Editing a Minibinder Against an Actinomycete Acyl Carrier Protein

The target is an acyl carrier protein from Actinomycetes.

Target sequence: MTIETPTGDSFVDQVSFTIDDLRNLLRDAVGVEDGVDLDGRIEDVPFGDLGYDSLALIEMASHLKRTSGIVIPDDAAAELSSPRAAVEIINAHLADRDRSE

Starting minibinder sequence: SGEMRKIIMKLLILLLKKIIKAVEKVLEEKGLKVSEFGEEERNEIRKAFPDFFMEAVEELRKKGVEVDAEAVKPHFDQDVVDRLIDAALAELQ

The two are predicted to dock like this:
Amino acid sequence: MTIETPTGDSFVDQVSFTIDDLRNLLRDAVGVEDGVDLDGRIEDVPFGDLGYDSLALIEMASHLKRTSGIVIPDDAAAELSSPRAAVEIINAHLADRDRSE
Amino acid sequence: SGEMRKIIMKLLILLLKKIIKAVEKVLEEKGLKVSEFGEEERNEIRKAFPDFFMEAVEELRKKGVEVDAEAVKPHFDQDVVDRLIDAALAELQ
Repeated sequence: MTIETPTGDSFVDQVSFTIDDLRNLLRDAVGVEDGVDLDGRIEDVPFGDLGYDSLALIEMASHLKRTSGIVIPDDAAAELSSPRAAVEIINAHLADRDRSE
Repeated sequence: SGEMRKIIMKLLILLLKKIIKAVEKVLEEKGLKVSEFGEEERNEIRKAFPDFFMEAVEELRKKGVEVDAEAVKPHFDQDVVDRLIDAALAELQ
């Protein structure tokens, strides 16, 4: 077949960051405290109740930047209160990163 | 409190940036790889930390954030300093 459309918009599939991605990020960047089940229902549990203090969240953000190039703005990092908030914030930054092309 | 937590988080972000720069400077001055940053170099950062802390506090104050340095200071013990150094080294690898 003739291929030929020399100017199709190539749409790069958007990757969304999921709660499972956050679970893996926390394991890789910080680890998991004894007795905590990250595979449970964690979305609305404050990070402190999961064993992650503020510094752990900074460590997580730094790891994310190194491994994926995703940069959480400083103002947004201060709002990392729960896994749900983190997933939302990270997804918002994926959209911003794509605009930097 | 929620407000205190946010102030501590903002300070941690600023302090990490300051410590990364300080570690870079020490590595360059001594001709060291990240893997060679040892206890002597860690002690240099530890000694400088009180100055970094007050600089970070002043940066927030210039942005209009009310920071009670004495109320916040107990949250920045030696364990936190050492973890910040570890995070800075990880960033530079």

All structures and binding effects described here are computed predictions, not laboratory measurements.

Step 1 changes the binder's isoleucine 13 to aspartate and arginine 83 to methionine. Ile13, in helix 1, rests against the target's Ile58 and Asp74; Arg83, in helix 4, forms salt bridges with the target's Asp53 and Glu59 and lies against its Leu55. The pair is predicted to diminish binding greatly, so the starting design remains the current lead. No reliable bound arrangement emerges. Either edit could be responsible: aspartate brings negative charge toward an acidic residue, and methionine cannot form salt bridges.

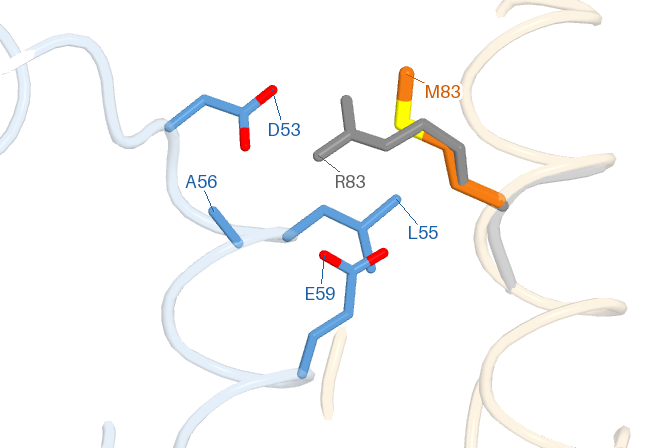
Arginine 83 to methionine, overlaid on the starting pose near the target's Asp53, Leu55, Ala56 and Glu59, with the old side chain gray, the new one orange and target residues blue. Here and below, any dashes link polar atoms that lie close in one sampled model; only those that persist from model to model count as bonds in the text.

Step 2 changes valine 80 to alanine in binder helix 4, where the valine only grazes the target's Leu55. This edit is expected to enhance affinity, and the variant becomes the current lead. Alanine also grazes Leu55, while the binder's Glu91 loses its salt bridge to the target's Arg66. These contacts do not explain the gain, though alanine's strong preference for helices may contribute.

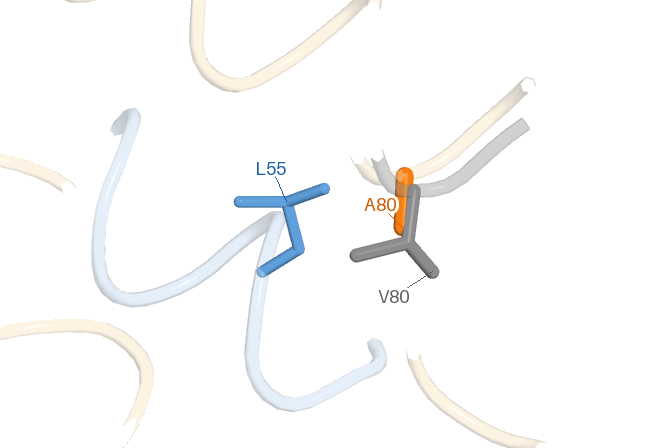
Valine 80 to alanine, beside the target's Leu55.

Step 3 changes lysine 17 to tyrosine and glutamate 91 to asparagine. Lys17, in helix 1, forms a salt bridge with the target's Asp74, and Glu91, in helix 4, brushes the target's Ser62 and Lys65. Predicted binding is sharply diminished, and both edits are dropped. Tyr17 finds no lasting partner, while Asn91 hydrogen bonds to Ser62. The binder's Arg5 and Met9 gain contacts with the target's Ala78 and Ala77, respectively. These additions apparently cannot offset removing charges that complement the target, although the loss cannot be assigned to one edit.

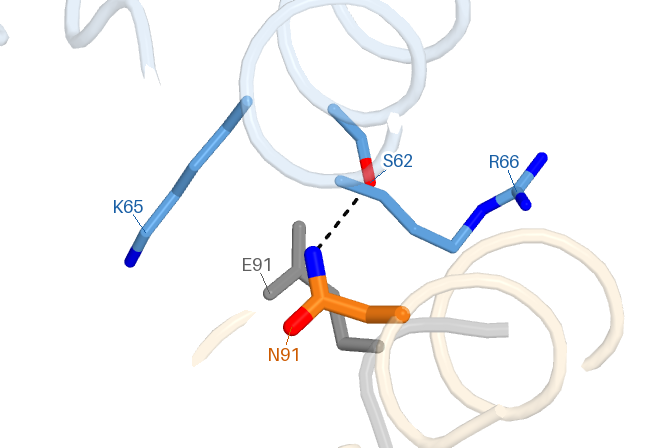
Glutamate 91 to asparagine, near the target's Ser62, Lys65 and Arg66.

Step 4 changes leucine 12 to serine and alanine 87 to valine. Leu12, in helix 1, lies against the target's Ser54, Leu55 and Ile58, whereas Ala87, in helix 4, scarcely reaches the target's Ser62. Together the edits are predicted to boost binding, and both pass into the current lead. Ser12 retains only the Ile58 contact, and Val87 settles against the target's Glu59. The larger valine plausibly fills space beside the nonpolar stem of that glutamate, but this step alone cannot divide the credit.

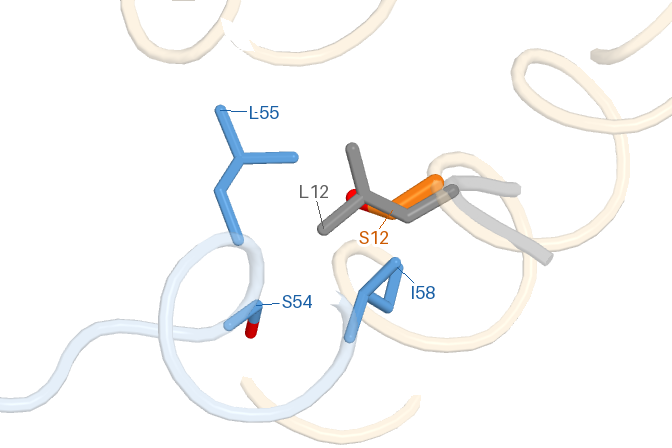
Leucine 12 to serine, with the target's Ser54, Leu55 and Ile58.

Step 5 returns the binder's serine 12 to leucine, replacing a small side chain that touches the target's Ile58. Expected affinity is about the same, and the current lead keeps serine. Leucine recovers the contacts with the target's Ser54 and Leu55, while the binder's Ile13 loses touch with Ile58. Because either residue serves at position 12, the gain in step 4 most likely comes from Val87.

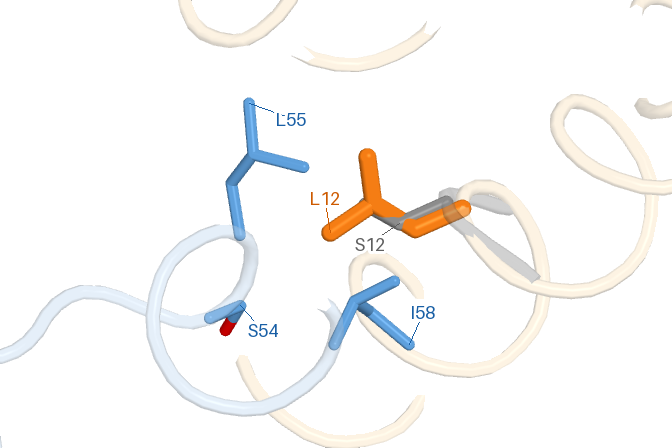
Serine 12 to leucine, facing the target's Ser54, Leu55 and Ile58.

Step 6 combines lysine 10 to leucine with serine 12 to leucine, both in binder helix 1. Lys10 leans on the target's Ala78, and Ser12 on its Ile58. The combination is predicted to leave binding essentially unchanged and is not kept. Leu10 maintains the Ala78 contact, and Leu12 again spans Ser54, Leu55 and Ile58. Additional hydrophobic surface at these positions seems to offer little.

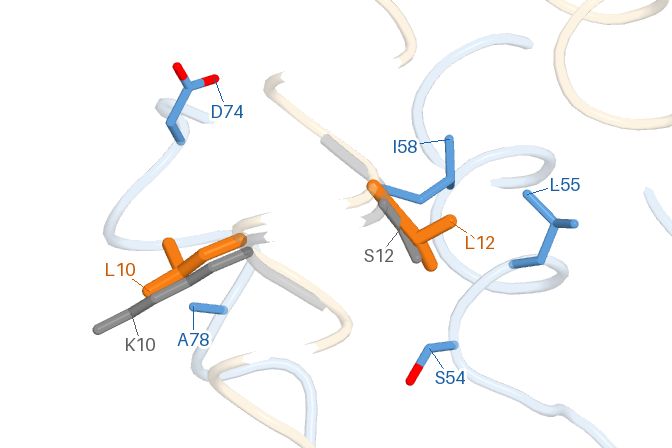
Lysine 10 to leucine and serine 12 to leucine, with the target's Ser54, Leu55, Ile58, Asp74 and Ala78.

Step 7 changes arginine 5 to lysine and valine 87 to alanine. In the current lead, Arg5 of helix 1 hydrogen bonds to the backbone of the target's Ala78, and Val87 rests against the target's Glu59. These edits are expected to reduce affinity substantially, and neither is retained. Lys5 merely skims the target's Ser54, Ala87 makes no persistent contact, and the binder's Ala90 parts from the target's Arg66. Undoing the valine probably loosens helix 4, consistent with steps 4 and 5, though the lost hydrogen bond may also matter.

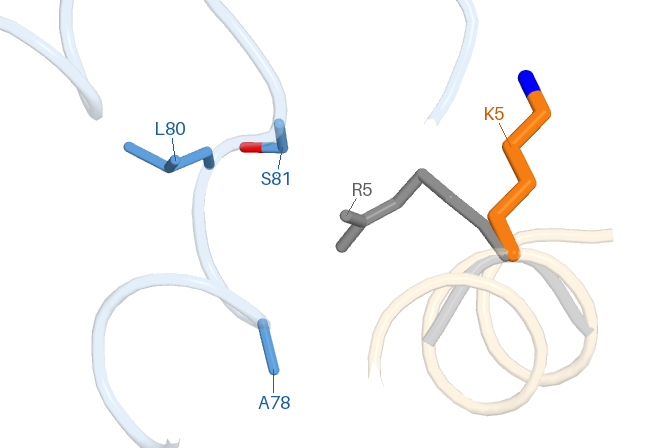
Arginine 5 to lysine, near the target's Ala78, Leu80 and Ser81.

Step 8 changes lysine 21 to proline, at a site in binder helix 1 that has no stable contact with the target. Predicted binding hardly moves, and the current lead stands. Proline makes no contact either. It usually disrupts helices, so its tolerance here is better read as distance from the interface than as evidence that the fold is unharmed.

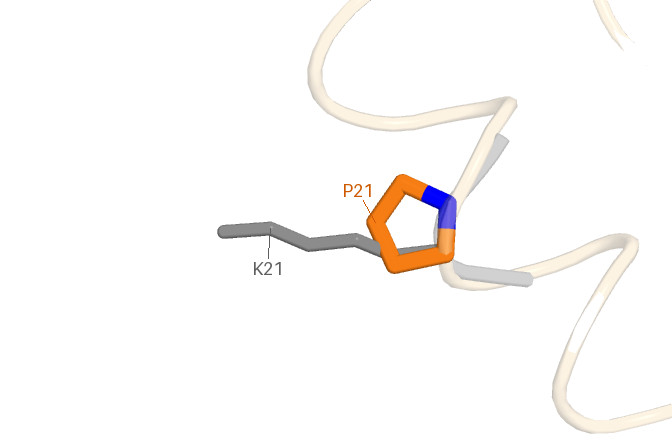
Lysine 21 to proline, with no target residue close enough to show.

Step 9 changes arginine 83 to glutamate and glutamate 91 to glycine, both in binder helix 4. Arg83 pairs with the target's Asp53 and Glu59 and touches its Leu55; Glu91 now hydrogen bonds to the target's Ser62. A large reduction in affinity is expected, and the variant is discarded. Its position on the target cannot be modelled dependably. Glutamate at 83 would face two like charges, while glycine removes a hydrogen bonding side chain and tends to weaken helices. Both effects could contribute.

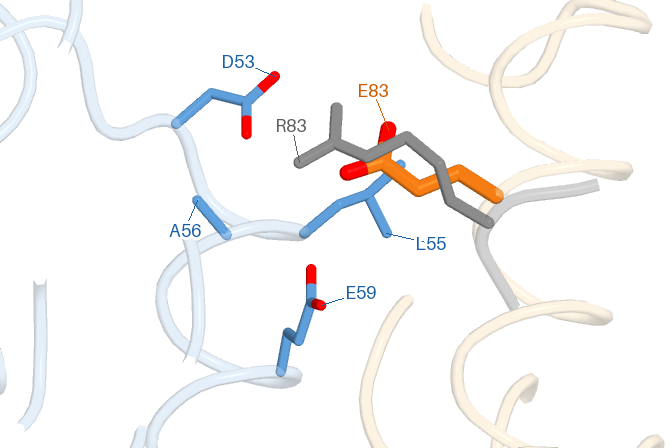
Arginine 83 to glutamate, with the target's Asp53, Leu55, Ala56 and Glu59.

Step 10 changes histidine 75 to asparagine in binder helix 3, where the histidine does not consistently touch the target. The edit is predicted to have little effect on binding and is not adopted. Asparagine likewise stays clear of the target, so this exchange of polar side chains probably leaves the interface undisturbed.

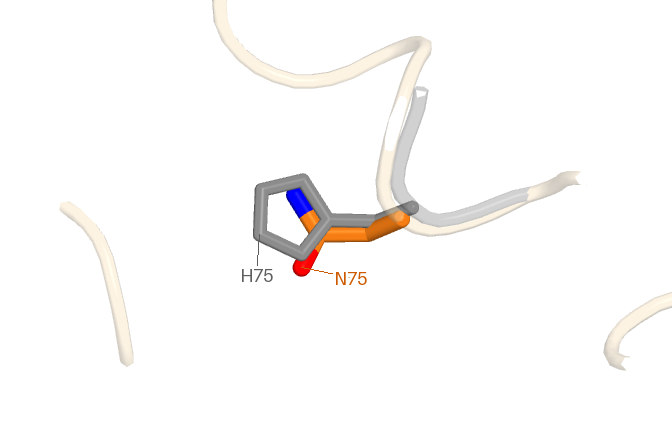
Histidine 75 to asparagine, with no target residue near enough to draw.

Step 11 changes leucine 16 to methionine and valine 87 to isoleucine. Leu16, in helix 1, just reaches the target's Ile58, and Val87 sits against its Glu59. Affinity is expected to stay level, so the current lead is unchanged. Both new side chains meet Ile58, Ile87 keeps Glu59, and the binder's Ser12 gains a hydrogen bond to the target's Ser54. However, the binder's Met9, Arg83 and Ala90 lose their respective links to the target's Leu57, Glu59 and Arg66. Gains and losses appear to cancel.

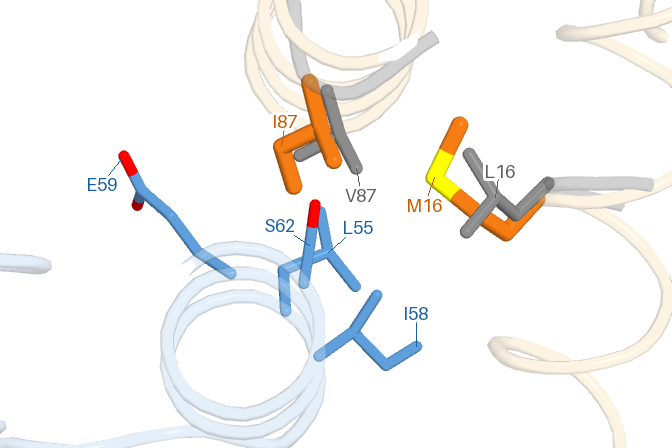
Leucine 16 to methionine and valine 87 to isoleucine, with the target's Leu55, Ile58, Glu59 and Ser62.

Step 12 changes methionine 9 to valine and arginine 83 to isoleucine. Met9 reaches from helix 1 in among the target's Ser54, Leu57, Ile58 and Ala78, while Arg83 bridges its Asp53 and Glu59 beside Leu55. The pair is predicted to diminish binding markedly and is set aside. Val9 touches Ser54, Ala77 and Ala78 but misses Leu57 and Ile58, and the binder's Lys6 gains contact with Ala78. Ile83 lies against Leu55 and Glu59 without salt bridges. Shallower hydrophobic contact and lost charge pairing are both plausible causes.

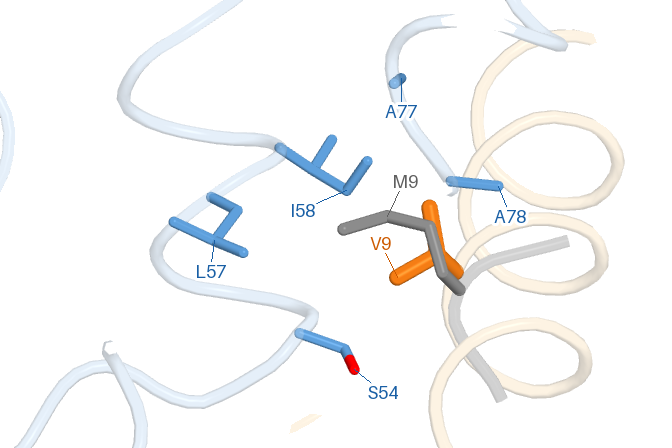
Methionine 9 to valine, among the target's Ser54, Leu57, Ile58, Ala77 and Ala78.

Step 13 changes the binder's lysine 10 to leucine on its own, replacing the side chain that leans on the target's Ala78. No appreciable change in binding is predicted, and lysine stays. Leucine preserves the contact, as in step 6, suggesting that the lysine's charge is unimportant here.

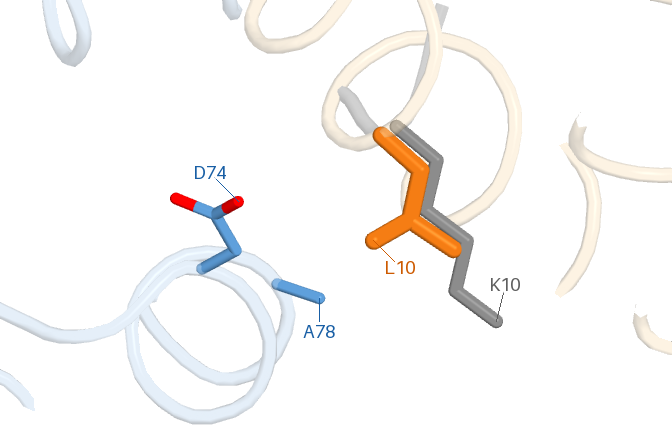
Lysine 10 to leucine, near the target's Asp74 and Ala78.

Step 14 isolates valine 87 to isoleucine, at the helix 4 site where valine meets the target's Glu59. The variant has much the same expected affinity and does not replace the current lead. Isoleucine adds contact with the target's Ile58, but the binder's Ser12 loses Ile58, Arg83 loses its salt bridge to Glu59, and Ala90 loses the target's Arg66. The extra carbon seems to trade existing contacts for a new one.

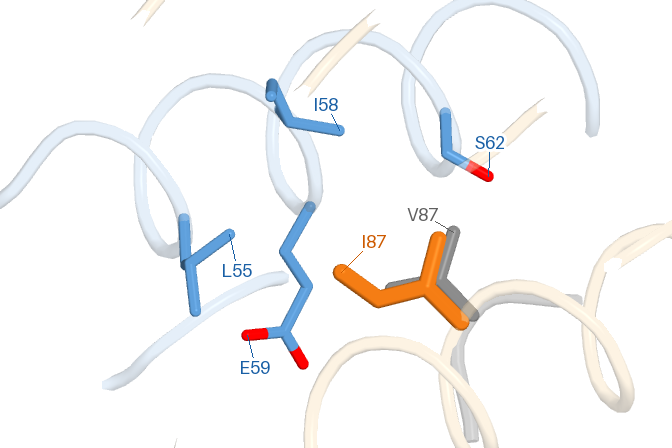
Valine 87 to isoleucine, with the target's Leu55, Ile58, Glu59 and Ser62.

Step 15 changes leucine 27 to arginine in binder helix 1, where leucine has no lasting contact with the target. Binding is predicted to remain similar, and the edit is left behind. Arginine finds no partner either, so added positive charge seems unhelpful when it is out of reach of the target's acidic residues.

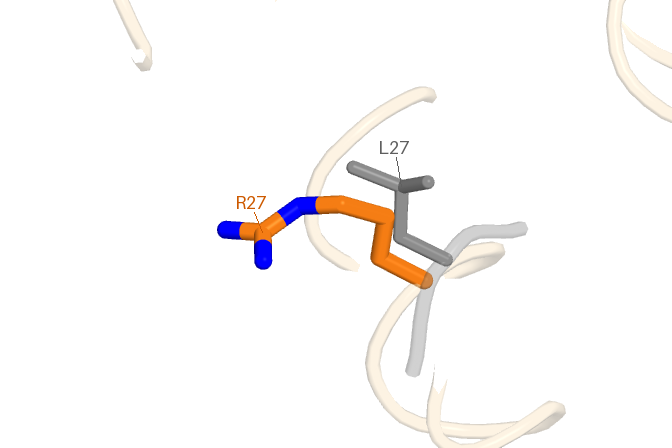
Leucine 27 to arginine, with no target residue within drawing range.

Step 16 changes the binder's serine 12 to alanine, removing the hydroxyl from a side chain that touches the target's Ile58. Expected affinity holds steady, and the current lead retains serine. Alanine makes the same contact, implying that the hydroxyl contributes little.

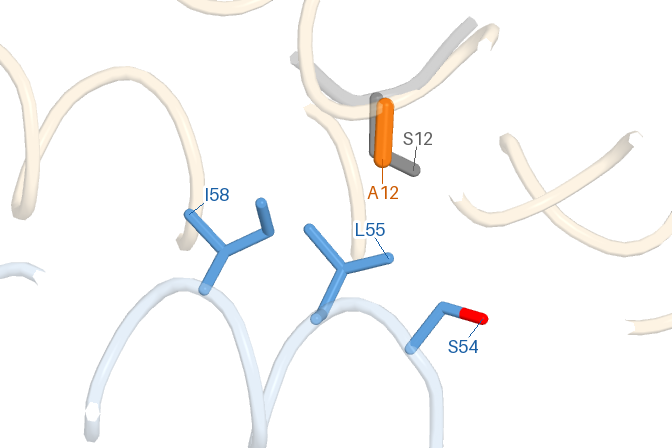
Serine 12 to alanine, beside the target's Ser54, Leu55 and Ile58.

Step 17 changes lysine 10 to proline, where binder helix 1 meets the target's Ala78. This is predicted to make little difference to binding, and it is not carried forward. Proline only brushes Ala78, the binder's Lys6 loses its salt bridge to the target's Glu79, and Ser12 separates from the target's Ile58. These contacts may be secondary, although a proline within a helix remains a folding risk.

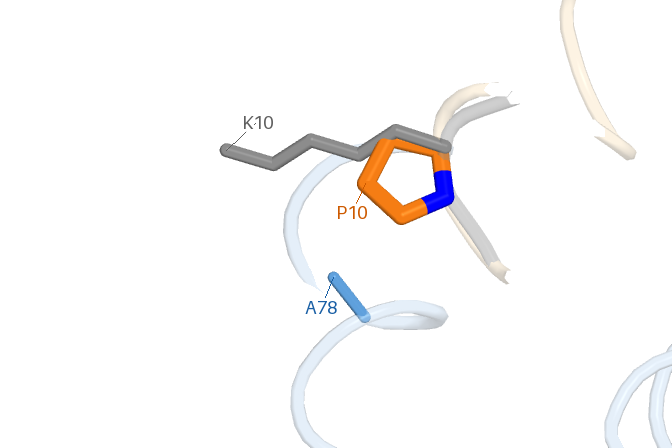
Lysine 10 to proline, next to the target's Ala78.

Step 18 changes arginine 5 to isoleucine and serine 12 to asparagine in binder helix 1. Arg5 hydrogen bonds to the backbone of the target's Ala78, and Ser12 touches its Ile58. Affinity is expected to be comparable, leaving the current lead in place. Ile5 has no regular partner, while Asn12 hydrogen bonds to the target's Ser54 and lies against Leu55 and Ile58; the binder's Ile13 loses Ile58. Either Arg5 is dispensable or Asn12 compensates for it. The first reading would point to position 87 as the main cause of the loss in step 7.

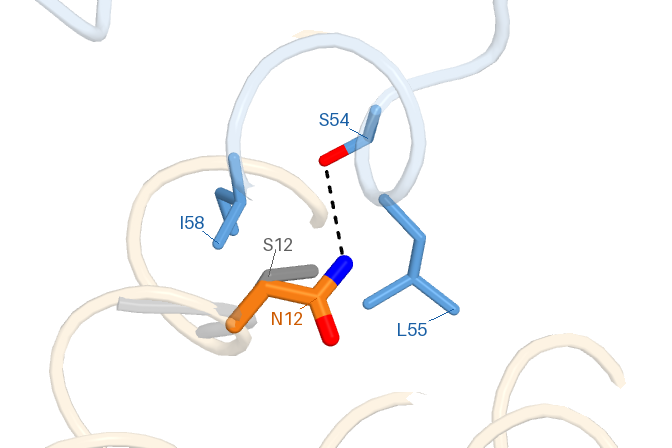
Serine 12 to asparagine, with the target's Ser54, Leu55 and Ile58.

The best design overall is the one from step 4, carrying valine 80 to alanine, leucine 12 to serine and alanine 87 to valine. Its interface is modelled with confidence, and the edits together are predicted to boost binding greatly over the start.

Final minibinder sequence: SGEMRKIIMKLSILLLKKIIKAVEKVLEEKGLKVSEFGEEERNEIRKAFPDFFMEAVEELRKKGVEVDAEAVKPHFDQDAVDRLIDVALAELQ

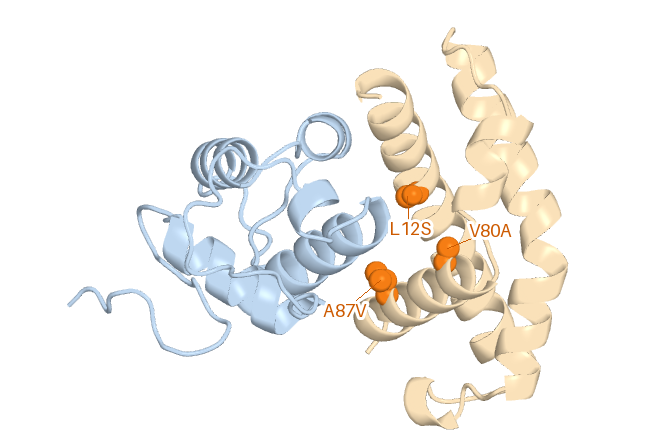
The final complex, with the target pale blue, the binder pale orange and the side chains that differ from the start as orange spheres.

The predictions favor a binder that covers the target's Leu55, Leu57 and Ile58 with nonpolar side chains and meets the surrounding acidic residues with positive ones. In helix 1, this means a long hydrophobic residue such as Met9, with Ile13 against the target's Ile58 and Lys17 paired with its Asp74. In helix 4, it means Arg83 between the target's Asp53 and Glu59, Leu84 against its Leu55, and Glu91 near its Ser62. Every variant replacing Arg83 has much weaker predicted binding, though each carries another edit. The cases for Met9, Ile13, Lys17 and Glu91 also rest on paired edits, and Leu84 is untested.

The better isolated preferences are for alanine over valine at binder position 80, and for a branched hydrophobic residue, valine or isoleucine, at position 87 against the target's Glu59. Positions 10 and 12 accept varied side chains, and the edits at 21, 27 and 75 bring no predicted benefit. The predictions argue against placing acids opposite the target's acids, removing the charges at 17 and 83, and shortening the side chains at 9 and 87.